Researcher: A tryptophan sits among the helices of this site on glycosyl hydrolase family 88 from Paenibacillus, facing a 67-residue minibinder of three helices.

The target is: MTCRQAACSPACGKGNLFTHDVLPKEHIDYAPILAFYRELAEGYSRLQGEHGLWHQVLTDPESYEEASCTSMFMYGFALGVRHGWLEQPETYAAAARAGWRGLCERAIDKQGNLYGVCKGSSWSYRHAYYKHELGWNLNDTHGIGIVLLAGIETYRMMQELQSGPARGDVRA

The starting binder is: MSIVMQFIPLLIDYNDRLSAISDGEDYDELLEEMVEAVKEKIKDYDPGYNLSDFMKDLIAEFSKFMN

Modeller: The complexes are computed models and every outcome is a prediction, with nothing measured. Each variant is compared with its parent, the best design so far.

Researcher: Binder Leu31, in helix 2, rests on the target's His142, Gly145, Ile146 and Leu149. Binder Phe62, in helix 3, meets target Trp100, Gly151, Ile152 and Tyr155. Is p.Leu31Tyr/p.Phe62Leu favourable?

Modeller: No, it is predicted to be unfavourable. Both keep their partners, and Tyr31 adds hydrogen bonds to the target backbone, but three other binder residues lose contacts with Ile152 or Leu148. The bulky tyrosine may disturb the fit, though neither replacement is isolated.

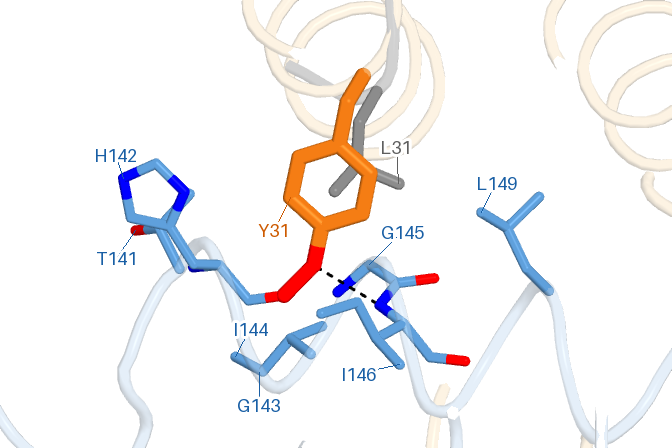
Binder p.Leu31Tyr beside His142, Gly145, Ile146 and Leu149, with the old side chain gray, the new one orange and target residues blue. Throughout, dashed lines are the polar contacts of just the one model drawn; the text follows the consensus of the predictions, so the two can differ.

Researcher: Asn15, in helix 1, touches target Leu149 and Ile152 and hydrogen-bonds to Glu153 and the Leu149 backbone. Can I order p.Asn15Gln without losing binding?

Modeller: Yes, predicted binding holds steady. The longer amide keeps Glu153 and reaches Tyr75 and Arg156, but trades away the backbone bond, probably an even exchange. The parent stays.

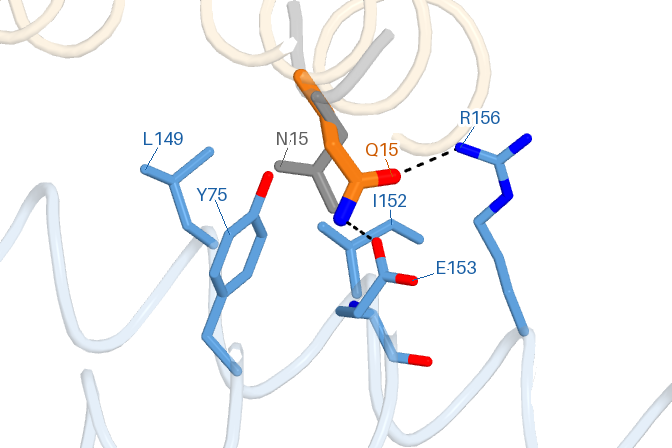
Binder p.Asn15Gln among target Tyr75, Leu149, Glu153 and Arg156.

Researcher: Taking those same Asn15 and Leu31 contacts, is binding impaired by p.Asn15Tyr/p.Leu31Arg?

Modeller: Yes, severely, in the prediction. Tyr15 keeps the bond to Glu153 but not to the Leu149 backbone, Arg31 loses His142, and binder Ile8 and Phe54 lose their contacts. A charge on this largely nonpolar patch could be costly, as could the ring's bulk.

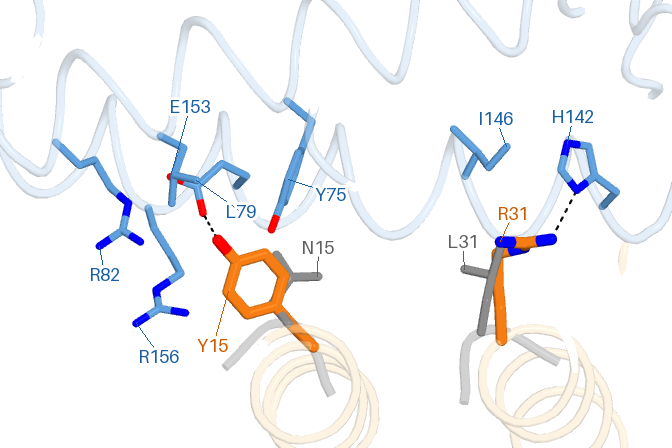
Binder p.Asn15Tyr/p.Leu31Arg with target Tyr75, His142, Ile146 and Glu153.

Researcher: Val38, in helix 2, only grazes target Leu148, while Phe62 lies between Trp100 and Ile152. Does p.Val38Ile/p.Phe62Met bind more tightly or more loosely than the parent?

Modeller: More loosely, as modelled. Ile38 stays marginal, Met62 lacks the Ile152 contact, and binder Ser63 loses its hydrogen bond to Trp100. Flexible methionine may fill this hollow less well, but Ile38 could contribute.

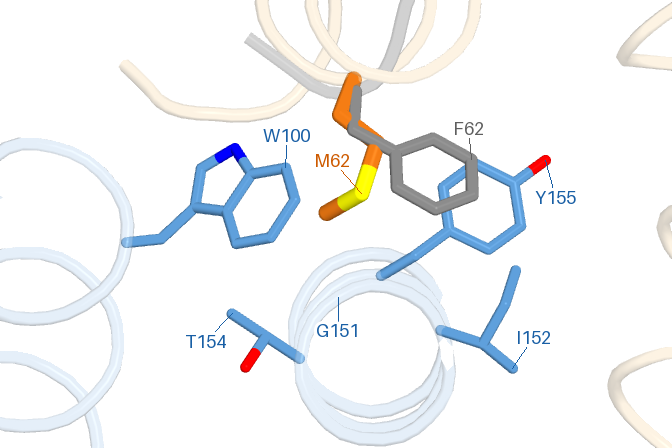
Binder p.Phe62Met near target Trp100, Gly151, Ile152 and Tyr155.

Researcher: In helix 3, Ser52 touches target Gly112, and Met66 contacts Trp100 and Thr154, with a backbone hydrogen bond to Arg97. Suppose I say p.Ser52Gln/p.Met66Ile would impair recognition. True?

Modeller: Not true; predicted recognition improves, and this becomes the parent. Gln52 extends to the target's loop residues Asn113 and Asn139, while Ile66 adds packing against Arg97, Tyr155 and Met158. A longer polar group suits the loops and a branched hydrocarbon the helical face, so either may help.

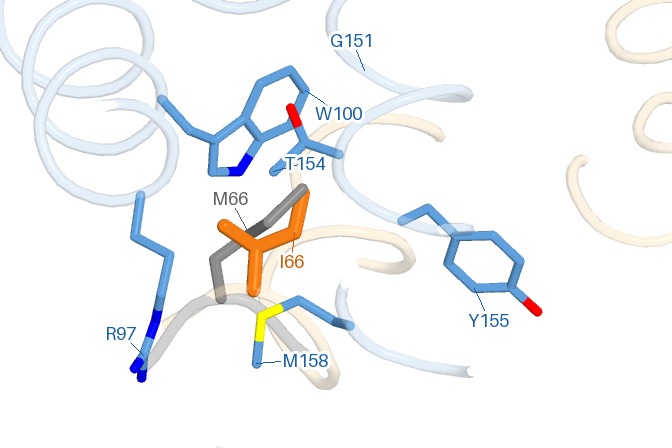
Binder p.Met66Ile against target Arg97, Trp100, Thr154, Tyr155 and Met158.

Researcher: Phe65, late in helix 3, leans on target Tyr155. Would dropping p.Phe65Val from the panel mean missing a better binder?

Modeller: Yes, keep it; it is expected to bind better and is carried forward. Valine retains Tyr155 and adds Met158. An aliphatic side chain perhaps nestles between them more easily than a ring.

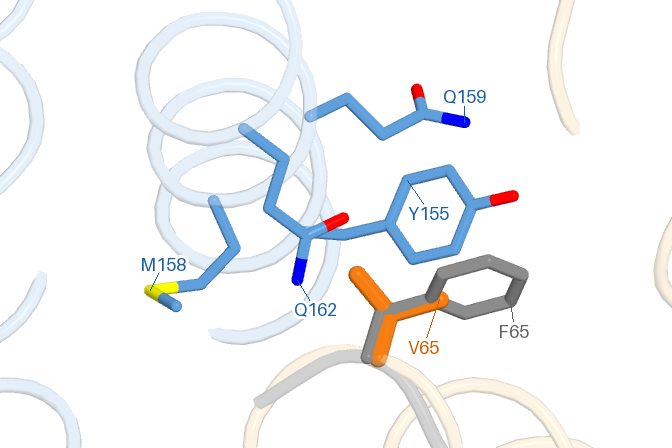
Binder p.Phe65Val beside target Tyr155 and Met158.

Researcher: Tyr27, in helix 2, lies against the target's loop residue Lys14. Is p.Tyr27Arg a favourable change?

Modeller: It is predicted to be neutral, so the parent stands. Arg27 finds no lasting partner, and binder Ser19 loses a hydrogen bond to Tyr75. These peripheral contacts apparently contribute little.

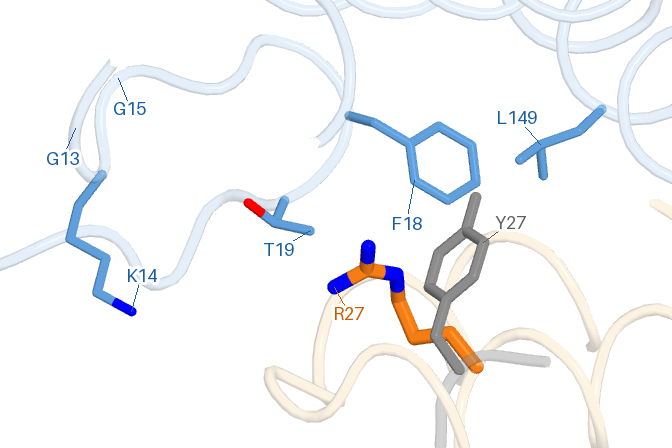
Binder p.Tyr27Arg near target Lys14, Gly15 and Phe18.

Researcher: Asn15 still meets target Leu149, Ile152 and Glu153, and Leu31 the stretch from His142 to Leu149. Can I safely order p.Asn15Tyr/p.Leu31Tyr?

Modeller: No, computed binding drops. Tyr15 keeps Glu153 but swaps Leu149 and Ile152 for Tyr75 and Arg156. Tyr31 loses His142, and binder Leu11 leaves Ile152. The rings may be too large for close packing, though their separate effects are unknown.

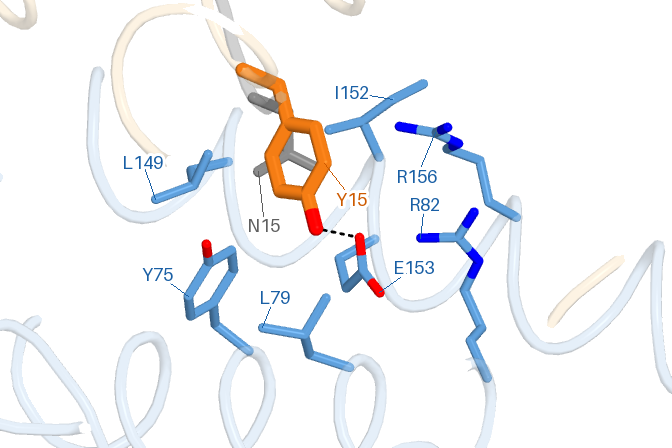
Binder p.Asn15Tyr with target Tyr75, Ile152, Glu153 and Arg156.

Researcher: Along helix 3, Met55 covers target Gly112 and Val147, and Ser63 hydrogen-bonds to Trp100. Does p.Met55Ala/p.Ser63Gln impair binding?

Modeller: Yes, the predicted loss is large. Ala55 hardly reaches Gly112, and Gln63 merely brushes Trp100 and Cys104. Nonpolar filling and a hydrogen bond vanish together, and either could account for it.

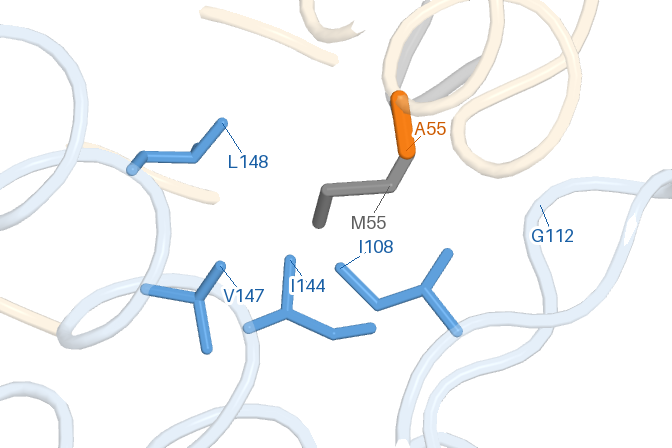
Binder p.Met55Ala facing target Gly112, Val147 and Leu148.

Researcher: Ile12, in helix 1, touches target Ile152 and Arg156, and Val65 touches Tyr155 and Met158. Is p.Ile12Gln/p.Val65Leu tighter or looser than the parent?

Modeller: Neither; it is modelled to bind about as well and is not adopted. Gln12 keeps both partners, and Leu65 adds Gln159 and Gln162. Those outlying contacts may be worth little, or may offset a cost of placing an amide against Ile152.

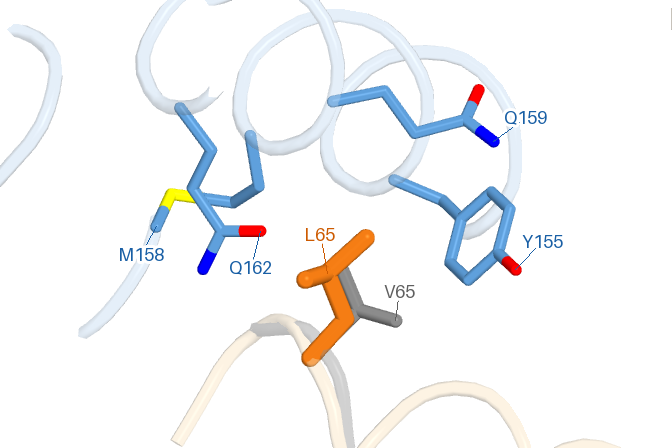
Binder p.Val65Leu beside target Tyr155, Met158, Gln159 and Gln162.

Researcher: Ile12 and Phe62 both contact target Ile152, from different helices. My statement is that p.Ile12Phe/p.Phe62Leu would impair recognition. True?

Modeller: Not true; recognition is predicted to improve, giving a new parent. Phe12 adds Tyr155 to Ile152 and Arg156, Leu62 keeps all four partners, and binder residues 15, 18 and 19 engage Tyr75, though a few other contacts lapse. The smaller leucine may make room for the new ring. Leu62 also appeared in a losing variant alongside Tyr31, so context seems to matter.

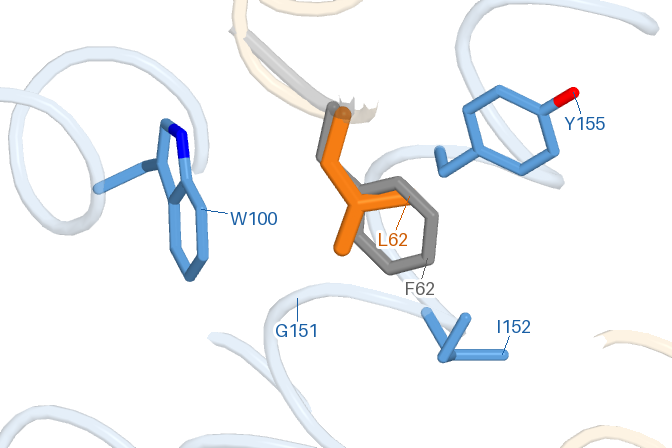
Binder p.Phe62Leu among target Trp100, Gly151, Ile152 and Tyr155.

Researcher: Leu18, in helix 1, now rests on target Tyr75. Would I miss a better binder by dropping p.Leu18Tyr?

Modeller: No, predicted binding is about the same, and Leu18 stays. Tyrosine adds Lys14, Ile146 and Leu149, while binder Tyr27 loses Met72. The ring may simply redistribute packing at this edge.

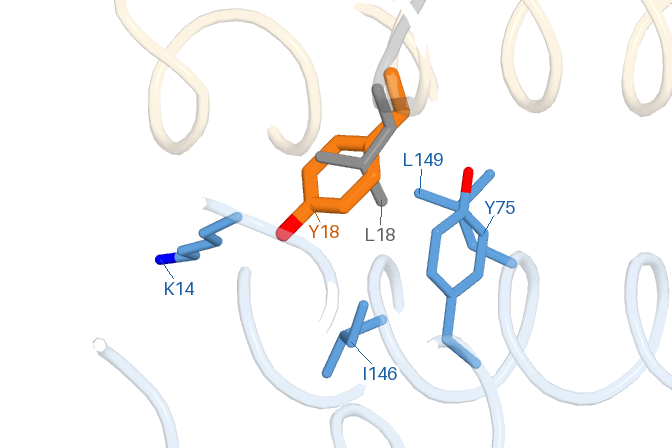
Binder p.Leu18Tyr with target Lys14, Tyr75, Ile146 and Leu149.

Researcher: Met5, early in helix 1, skims target Tyr155, and Tyr27 in this parent touches Met72. Is p.Met5Glu/p.Tyr27Arg favourable?

Modeller: Neither favourable nor harmful in the prediction, so the parent is unchanged. Glu5 has no persistent contact, and Arg27 keeps Met72. Both positions probably tolerate charge because they lie at the rim.

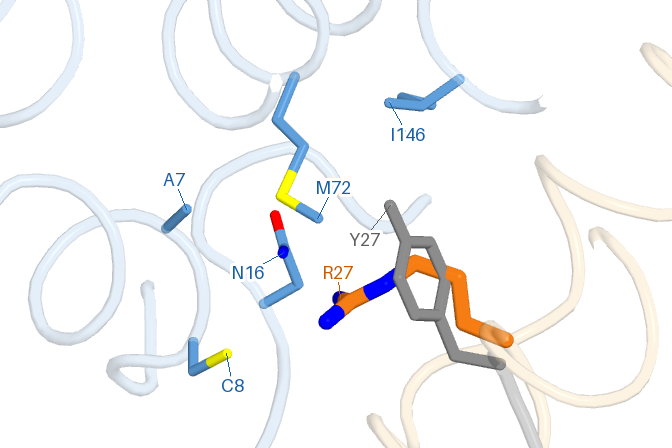
Binder p.Tyr27Arg near target Asn16, Met72 and Ile146.

Researcher: Leu11, in helix 1, sits on target Ile152, and Leu62 on Trp100, Gly151, Ile152 and Tyr155. Can I order p.Leu11Lys/p.Leu62Arg without worry?

Modeller: No, expected binding falls sharply. The variant has no reliable modelled placement, so its contacts are unknown. Burying two positive charges against a nonpolar surface is a plausible cause.

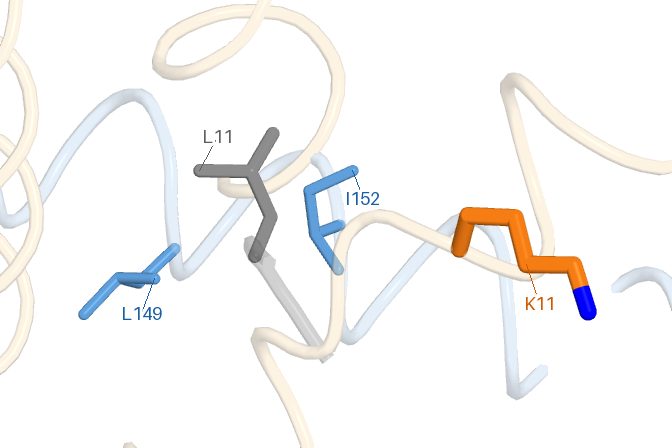
Binder p.Leu11Lys, laid onto the parent's pose, beside target Leu149 and Ile152.

Researcher: In helix 2, Asp28 touches target His142, and Met34 spans Gly145, Leu148 and Leu149. Is binding impaired by p.Asp28Glu/p.Met34Ile?

Modeller: No, it is preserved in the model, and the parent remains. Glu28 adds a salt bridge to target Arg4, Ile34 keeps only Leu149, and binder Val35 gains Ile144. The gains and losses may cancel.

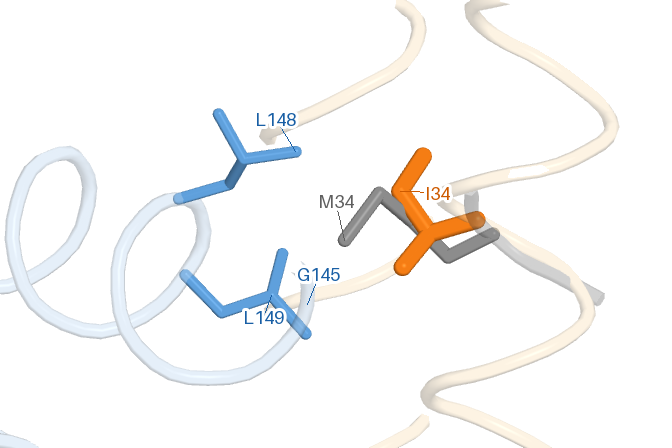
Binder p.Met34Ile facing target Gly145, Leu148 and Leu149.

Researcher: Tyr14, in helix 1, has only a glancing contact with target Leu149, and Val35, in helix 2, sits against Thr141. Does p.Tyr14Phe/p.Val35Ala bind more tightly or more loosely?

Modeller: Far more loosely, by prediction. Phe14 remains marginal, Ala35 loses Thr141, and binder Gln52 and Met55 lose Asn113 and Gly112 respectively. These modest changes don't fully explain so large a drop; the binder's own helix packing may suffer.

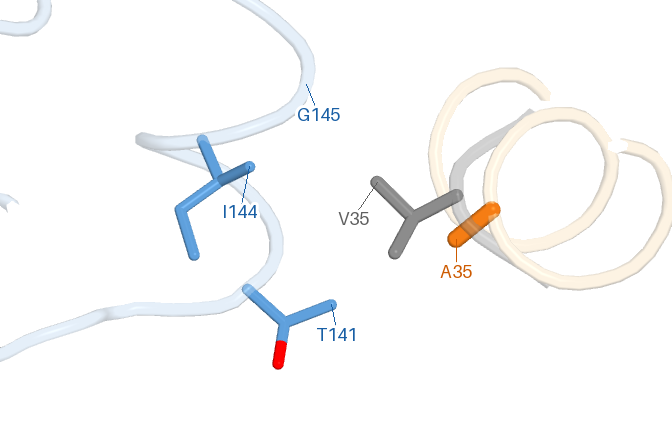
Binder p.Val35Ala opposite target Thr141, Ile144 and Gly145.

Researcher: Which design is best overall?

Modeller: The one carrying p.Ile12Phe/p.Ser52Gln/p.Phe62Leu/p.Phe65Val/p.Met66Ile. It is predicted to bind far better than the start, with a confidently modelled interface.

Its sequence is: MSIVMQFIPLLFDYNDRLSAISDGEDYDELLEEMVEAVKEKIKDYDPGYNLQDFMKDLIAELSKVIN

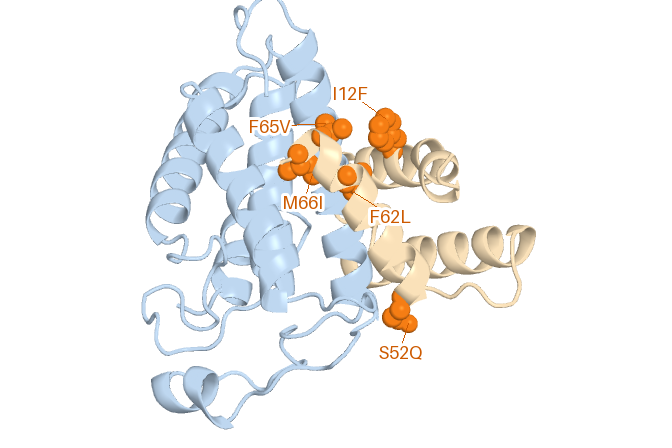
The final complex, with the target pale blue, the binder pale orange and side chains that differ from the start as orange spheres.

Researcher: What does this target want from a binder?

Modeller: The predictions favour nonpolar cover over the target's Trp100 and its helix from Thr141 to Met158. Binder Leu11, Phe12 and Leu62 surround Ile152, Ile59 and Ile66 meet Trp100, and aliphatic Val65 rests on Tyr155. Leu31, Val35 and Met55 supply medium-sized hydrophobic side chains further along.

Polar groups are favoured around that strip: an amide at binder position 15 for Glu153, Asp16 for Arg156, Gln52 for the loop at Asn113, and Ser63 for Trp100. Positions 5, 18, 27 and 28 appear tolerant.

The predictions argue against positive charge at 11, 31 or 62, tyrosine at 15 or 31, and alanine at 35 or 55, although each of those warnings comes from paired replacements. Extra contacts alone do not guarantee better predicted binding.